Nanobody variants against a ureidoglycine aminohydrolase cupin domain

A binder at this site must cover nonpolar side chains that lie among glutamates and aspartates, whose charges are costly to remove from water. The surface, mostly strands and loops, belongs to an (S)-ureidoglycine aminohydrolase cupin domain-containing protein from Gammaproteobacteria, and the binder is a nanobody (VHH). All structures and binding outcomes here are computed predictions, not measurements.

Target sequence: MNIEKLIDVNQQNAEKEVYLPDQEKIASGNPEQGIWNVFSSKDEKFNAGIWDSQAGKWQVSYSEDEYCVILEGGSIIHDKDGNTKTVKAGDHFMVPAGFSGDWEVPNYCKKSM

Starting nanobody: QVQLQESGGGLVQPGGSLRLSCAASGFTIYRASMSWVRQAPGEGREWVSRIYALEGKTYYADSVKGRFTIARDNVKNTLYLLMDSLKSDDTAVYYCARGDFENGLLLKYKYWGQGTQVTVSS

Predicted starting complex, target first:
């Protein structure tokens, strides 16, 4: 396999797909999201790409593990008990399957995942 | 509870047409990207088409471009696949599917319908 088959995970290698959570899941703001799916495995069980979001707070529920690298801005992740984790550019972390709570973007957030 | 139910499959001759439907409940189809995925006997799943949330840009696999049209009806909360110029290679079970976009695109297709059989034979 040649080095030219390696894929840079960046916005230039995918078209932007837009998503907005259902209204009943939004606690505040209008968190319109951009999704750049750069790579999907043949069986589509592994995906890598870029995500961003405008300001807002919405419900999340993870059924899969997600590796996150924050590229710009930041987020505040809330669990169901009111505990929080604040993340910013340069941070990387896992969201394990089974996590649920709220994801808050105070201003803007971009992550690789 | 998110549910998807396909219908409209059947037996057609080559060159024929079909319209598949996917009734969605438990979410607003306008706010999520939706896909059609097919699986031929003894083969893996093959992505067919996608319609993006909100503005509804559409995308197609090369094998179906110009022959298939994905559409949605936001009032009926229903996804469609209009299939024209059908070929024997199009024989498959067709599924509609939705990912989990609250968590980004790292989750693959999370919600699936039961599938509807399309058979193209001479």
């Amino acid at each position: 396999m040649n080095i030219e088959k390696l894929i840079d995970v960046n916005q230039q290698n995918a078209e932007k797909e837009v998503y907005l959570p259902d209204q009943e899941k939004i606690a505040s703001g209008n968190p319109e999201q951009g999704i750049w799916n750069v790579f999907s495995s043949k069986d589509e069980k592994f995906n890598a790409g870029i995500w961003d979001s405008q300001a807002g707070k919405w419900q999340v529920s993870y059924s899969e593990d997600e590796y996150c690298v924050i590229l710009e801005g930041g987020s505040i992740i809330h669990d169901k008990d009111g505990n929080t984790k604040t993340v910013k550019a340069g941070d990387h972390f896992m969201v394990p399957a089974g996590f649920s709570g709220d994801w808050e973007v105070p201003n803007y957030c971009k992550k690789s995942m | 509870q998110v549910q998807l139910q396909e219908s409209g499959g059947g037996l057609v001759q080559p060159g024929g047409s079909l319209r598949l439907s996917c009734a969605a409940s438990g979410f607003t189809i306008y706010r999520a990207s939706m896909s059609w995925v097919r699986q031929a006997p003894g083969e893996g799943r093959e992505w067919v088409s996608r319609i993006y949330a909100l503005e509804g840009k559409t995308y197609y696999a090369d094998s179906v471009k110009g022959r298939f049209t994905i559409a949605r009806d936001n009032v009926k909360n229903t996804l469609y696949l209009l299939m024209d110029s059908l070929k024997s290679d199009d024989t498959a079970v067709y599924y509609c599917a939705r990912g989990d976009f609250e968590n980004g695109l790292l989750l693959k297709y999370k919600y699936w319908g039961q599938g509807t059989q399309v058979t193209v034979s001479s």

Numbering runs sequentially along each chain and follows no antibody scheme. Residues belong to the nanobody unless identified as the target's. Each step is made from, and compared with, the current lead, which is initially the starting nanobody.

Step 1. Tyr59→Lys replaces a CDR2 tyrosine that hydrogen-bonds to target Glu15. Predicted affinity is essentially unchanged, and Tyr59 stays. The lysine forms a salt bridge with the same glutamate, so one polar contact apparently replaces another of similar worth.

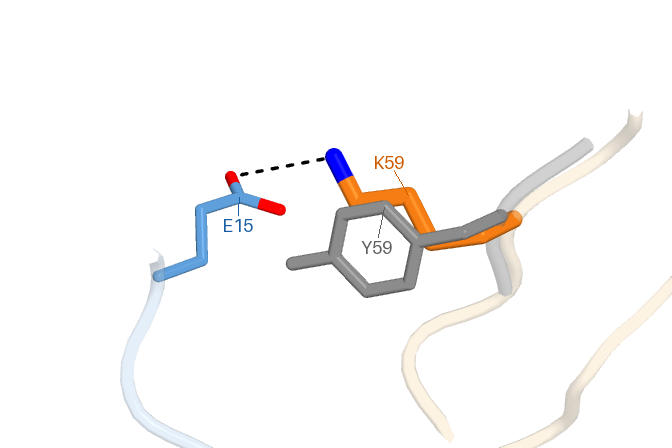
Tyr59→Lys beside target Glu15, with the old side chain in gray, the new one in orange and the target in blue. These views use one predicted model apiece and draw its polar contacts as dashes; the text goes by what most predictions agree on, which may be fewer bonds.

Step 2. Glu102→Asp shortens a CDR3 side chain that lies against target Lys25 and pairs with its charge. The modelled interface holds about level, and the mutation is not kept. Asp102 retains the salt bridge, hydrogen-bonds to target Tyr19 and makes a backbone hydrogen bond with target Trp58. It also approaches target Asp22, where repulsion may cancel these gains.

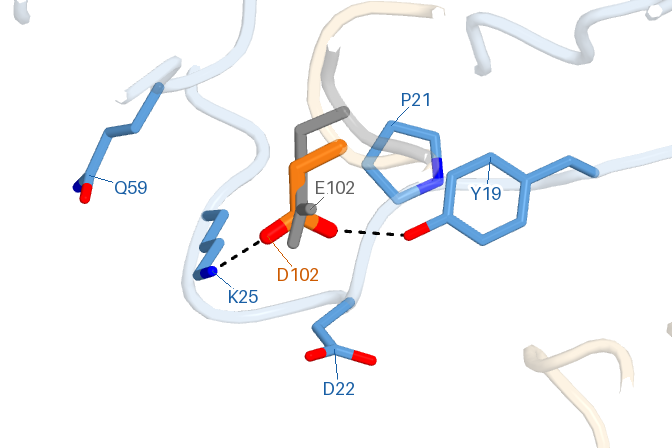
Glu102→Asp with target Tyr19, Pro21, Asp22, Lys25 and Gln59.

Step 3. Glu102→Gly/Leu106→Gly/Leu107→Phe alters three CDR3 residues. Glu102 pairs with target Lys25, Leu106 rests on target Asn47 and Met113, and Leu107 only grazes target Asn47 and Glu64. The variant is a poorer predicted binder and is set aside. It cannot be placed reliably on the target. The glycines remove contacting side chains and may loosen the loop, but the three effects cannot be separated.

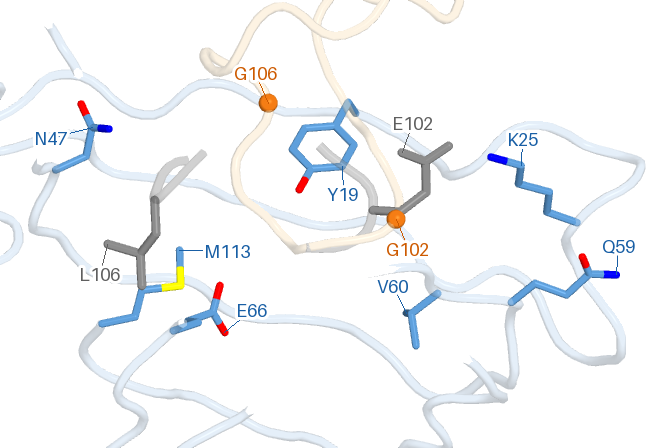
Glu102→Gly and Leu106→Gly, with target residues including Lys25, Asn47 and Met113.

Step 4. Tyr59→Lys/Asp100→Tyr/Leu105→Ile changes the tyrosine bonded to target Glu15 and two CDR3 residues that have no consistent target contact. Predicted affinity decreases, leaving the current lead in place. No dependable binding geometry emerges. Since Lys59 alone makes little difference, one or both CDR3 mutations are the likelier cause.

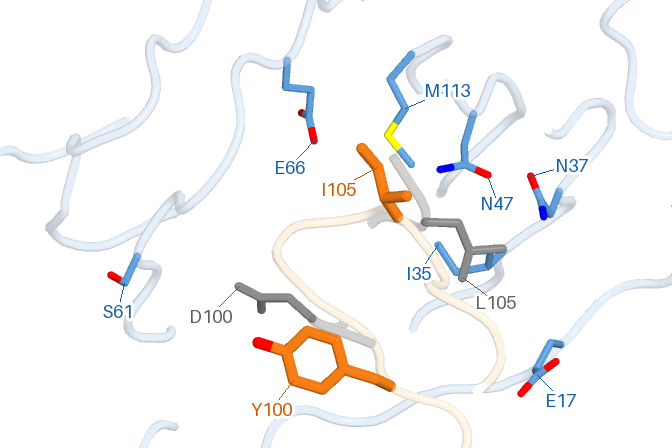
Leu105→Ile and Asp100→Tyr, with target residues including Glu17, Ile35, Asn37 and Met113.

Step 5. Leu54→Asp puts a carboxylate in CDR2 where leucine lies against target Val18 and Glu32. The modelled interface deteriorates, and Leu54 is retained. The variant's position is uncertain, but aspartate would plausibly give up nonpolar contact with the valine while bringing a negative charge toward the glutamate.

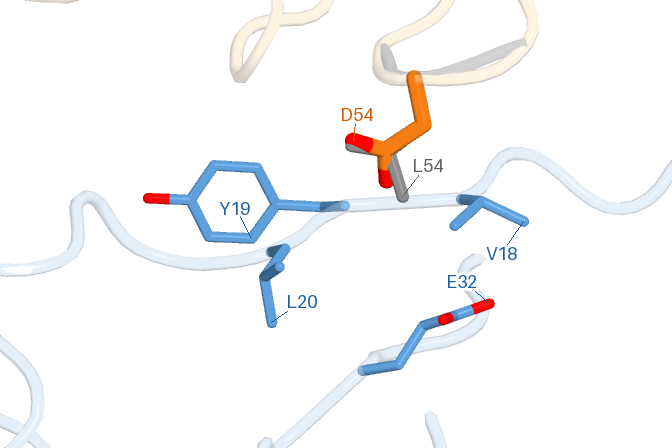
Leu54→Asp overlaid on the current lead's pose, with target Val18, Tyr19, Leu20 and Glu32.

Step 6. Ala32→Tyr/Lys57→Asn/Gly104→Glu changes one residue in each CDR. Ala32 brushes target Tyr19, Lys57 forms a salt bridge with target Glu15, and Gly104 has marginal contact with target Trp51 and Met113. Predicted affinity increases, and the variant becomes the current lead. Tyr32 hydrogen-bonds to target Asp22, while Asn57 has no lasting partner. Glu104 lies against target Trp51 and Met113, hydrogen-bonds to target Tyr62 and pairs with target Lys111, although it sits near the like charge of target Glu66. The nanobody also shifts: Phe101 now meets target Glu17, and Leu105 contacts target Asn47 and makes a backbone hydrogen bond with target Asn37. The gain may come from the new side chains, the shift or both, and this step credits no single mutation.

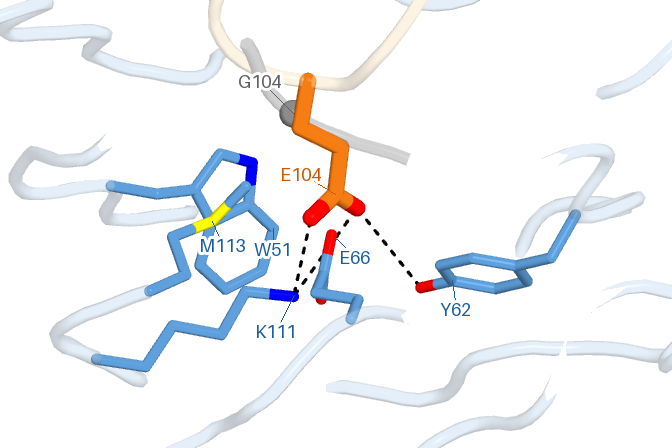
Gly104→Glu with target Trp51, Tyr62, Glu66, Lys111 and Met113.

Step 7. Tyr59→His/Phe101→Tyr/Leu105→Tyr replaces three interface residues. Tyr59 touches and hydrogen-bonds to target Glu15, Phe101 covers target Glu17, Tyr19 and Ile35, and Leu105 nestles among target Asn37, Asn47, Ala48, Gly49 and Met113. The result is a far poorer predicted binder and is not carried forward. Its placement is unresolved. Tyrosine may be too bulky for the space around position 105, though the other mutations could contribute.

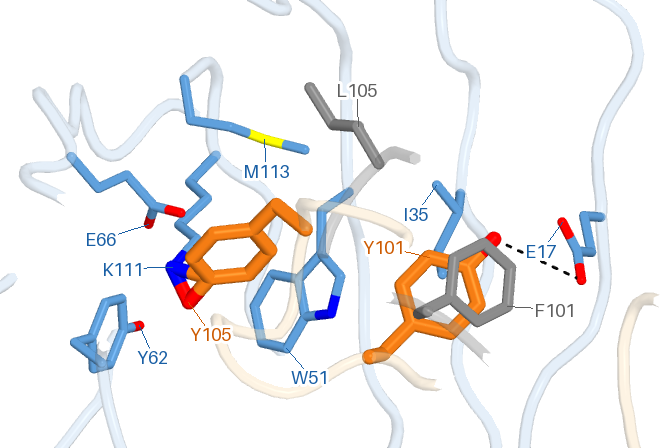
Leu105→Tyr and Phe101→Tyr, with target residues including Glu17, Ile35, Trp51 and Met113.

Step 8. Tyr32→Asn exchanges the CDR1 side chain that hydrogen-bonds to target Asp22 for a smaller polar one. Predicted affinity decreases sharply, so Tyr32 stays. The complex is too uncertain for contacts to be assigned. Asparagine can also donate a hydrogen bond, but probably lacks the reach to make this one.

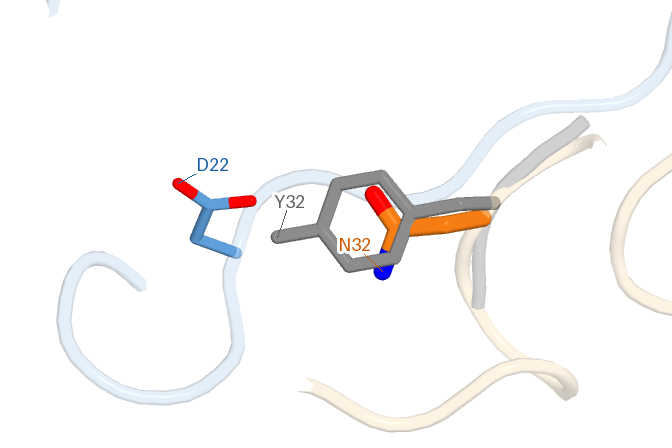
Tyr32→Asn overlaid on the current lead's pose, with target Asp22.

Step 9. Glu104→Ser trims the CDR3 glutamate that contacts target Trp51, Tyr62, Lys111 and Met113 and lies near target Glu66. The modelled interface improves, and Ser104 joins the current lead. The serine itself only skims target Ile35 and Glu64, but its neighbors gain contacts. Glu102 makes a backbone hydrogen bond with target Tyr19, Asn103 bonds to the backbone of target Ser61, and Leu105 reaches target Ile35. A small neutral residue probably relieves repulsion and lets the loop settle, outweighing the lost salt bridge.

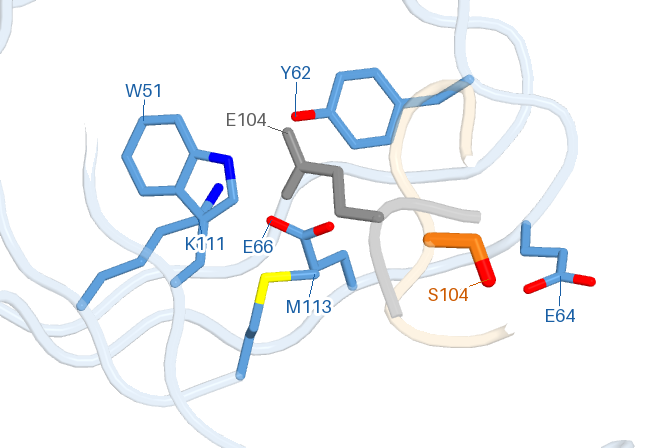
Glu104→Ser with target Trp51, Tyr62, Glu64, Glu66, Lys111 and Met113.

Step 10. Asn57→Lys returns the starting residue to a CDR2 position that now has no stable target contact. The variant is a comparable predicted binder, and Asn57 remains. The salt bridge with target Glu15 reappears, while the backbone hydrogen bond between Glu102 and target Tyr19 is lost. These may offset each other, or the charge pair may barely repay the cost of displacing water.

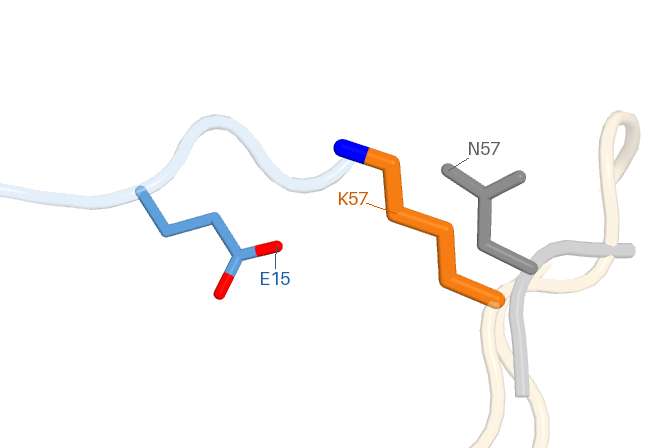
Asn57→Lys with target Glu15.

Step 11. Arg50→Asn/Arg98→His/Leu105→Tyr affects two salt bridges, from Arg50 in CDR2 to target Glu17 and from Arg98 in CDR3 to target Asp22. It also replaces the leucine seated among target Ile35, Asn37, Asn47, Ala48, Gly49 and Met113. The modelled interface deteriorates severely, and all three mutations are dropped. With no well-defined complex, the cause is open: loss of charge pairing, crowding at position 105, or both, are plausible.

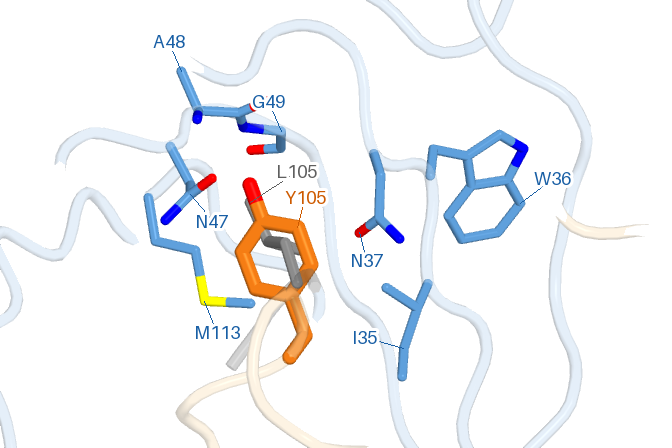
Leu105→Tyr with target residues including Ile35, Asn37, Asn47, Gly49 and Met113.

Step 12. Tyr32→Asn again replaces the hydrogen-bond partner of target Asp22, now with Ser104 present. Predicted affinity decreases, and the tyrosine is kept. Asn32 scarcely reaches the aspartate. Asp100 gains a hydrogen bond to target Tyr19, but Glu102 loses its backbone bond to that residue and Leu105 parts from target Ile35. The penalty is smaller than in step 8, yet both results suggest that asparagine is too short here.

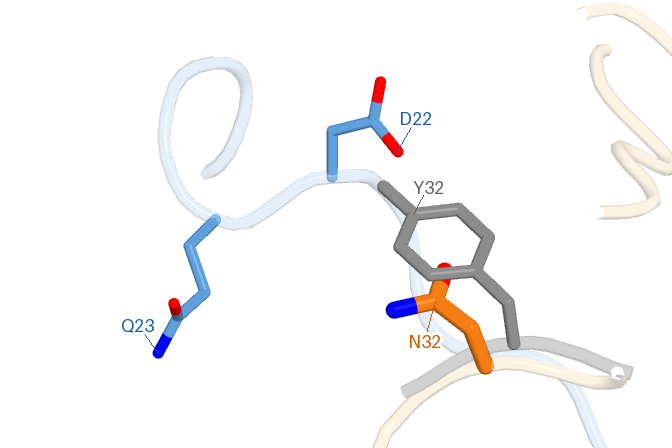
Tyr32→Asn with target Asp22 and Gln23.

Step 13. Phe101→Tyr adds a hydroxyl to the CDR3 ring that covers target Glu17, Tyr19 and Ile35. This variant is a poorer predicted binder, so Phe101 stays. Tyr101 keeps all three contacts and adds a hydrogen bond to target Glu17, while Glu102 loses its backbone bond with target Tyr19. The new bond may not compensate for taking the hydroxyl out of water and disturbing the adjacent backbone.

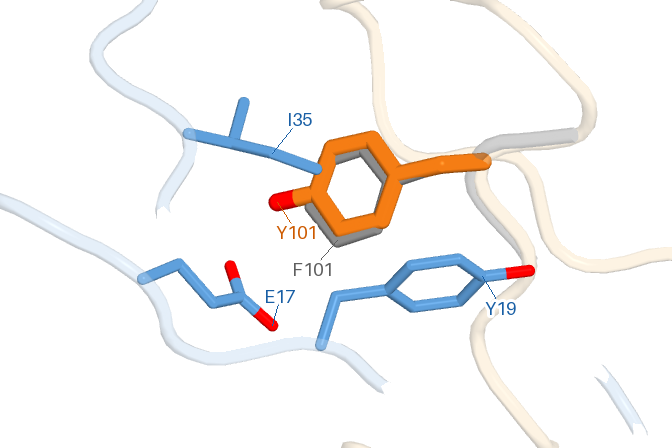
Phe101→Tyr with target Glu17, Tyr19 and Ile35.

Step 14. Leu105→Thr places a shorter, more polar residue where leucine contacts target Ile35, Asn37, Asn47, Ala48, Gly49 and Met113 and makes a backbone hydrogen bond with target Asn37. A large decrease in predicted affinity follows, and the current lead stands. No reliable arrangement is found for the variant. Threonine probably cannot fill the space that leucine occupies, and its branching next to the backbone may strain the loop.

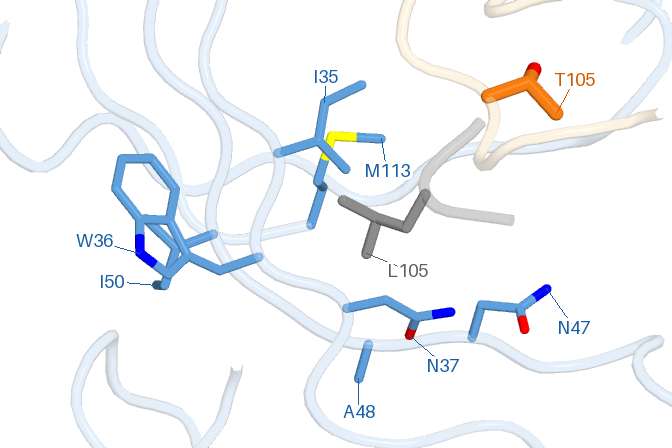
Leu105→Thr overlaid on the current lead's pose, with target residues including Ile35, Asn37, Asn47 and Met113.

Step 15. Asp100→Ile removes a CDR3 carboxylate that sits close to the like charge of target Asp22. The modelled interface deteriorates greatly, and Asp100 is retained. Ile100 rests against target Tyr19, but Leu54 loses contact with target Leu20 and Glu32, and Glu102 loses its backbone bond with target Tyr19. Lys110 also comes near the positive charge of target Lys25. These scattered changes suggest that aspartate helps to shape CDR3 and orient the nanobody.

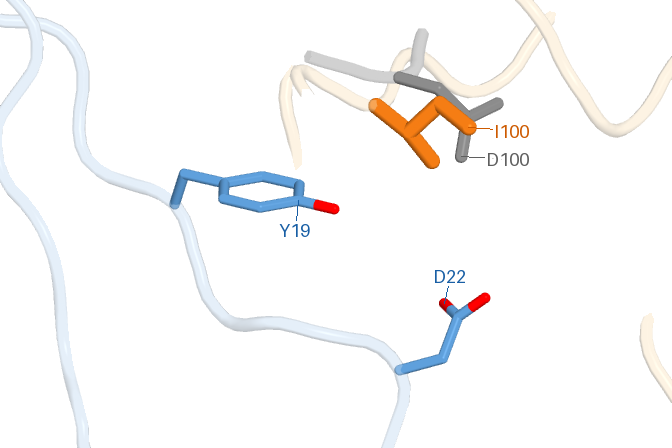
Asp100→Ile with target Tyr19 and Asp22.

Step 16. Tyr52→Thr substitutes a small side chain for the CDR2 ring that lies against target Glu17. Predicted affinity increases, and Thr52 enters the current lead. Threonine still touches the glutamate, while Leu54 gains contact with target Tyr19 and Glu55 with target Val18. In exchange, Ser33 loses its hydrogen bond to target Glu17, Tyr59 its packing against target Glu15, and Glu102 its backbone bond with target Tyr19. Removing the ring probably lets CDR2 fit more closely along the target strand.

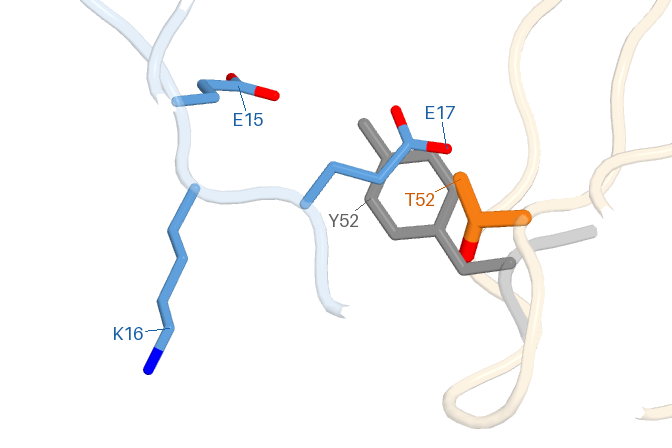
Tyr52→Thr with target Glu15, Lys16 and Glu17.

The best design of the series is the variant from step 16, which differs from the start by Ala32→Tyr/Tyr52→Thr/Lys57→Asn/Gly104→Ser. It is a far better predicted binder than the starting nanobody, and its interface is modelled with confidence.

Final nanobody: QVQLQESGGGLVQPGGSLRLSCAASGFTIYRYSMSWVRQAPGEGREWVSRITALEGNTYYADSVKGRFTIARDNVKNTLYLLMDSLKSDDTAVYYCARGDFENSLLLKYKYWGQGTQVTVSS

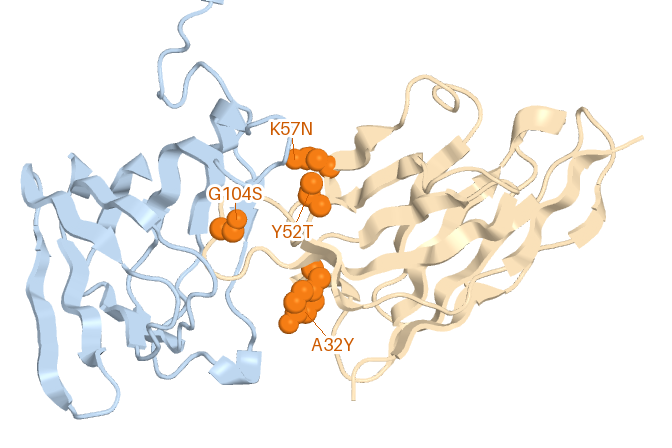
The whole final complex, with the target in pale blue, the nanobody in pale orange and the side chains that differ from the start as orange spheres.

The predictions favor nonpolar side chains at three positions: Leu105 against target Ile35, Asn37, Asn47 to Gly49 and Met113, Phe101 over target Glu17, Tyr19 and Ile35, and Leu54 along target Val18 to Leu20. They also favor tyrosine at 32, long enough to reach target Asp22, and the small polar residues Thr52 and Ser104, which appear to let their neighbors fit. Aspartate is preferred to isoleucine at 100 despite the nearby like charge. In the final model, Arg50 and Lys108 pair with target Glu17 and Glu64, and Arg31 and Asn103 bond to the target backbone, although none of these four is tested alone.

The changes to avoid, according to the predictions, are aspartate at 54, an added hydroxyl at 101, asparagine at 32 and threonine at 105. Tyrosine at 105 is suspect too, but appears only alongside other mutations. An extra salt bridge to target Glu15 from position 57 or 59 brings no clear predicted gain, so a new polar contact on this surface is best judged together with its effect on the surrounding loops.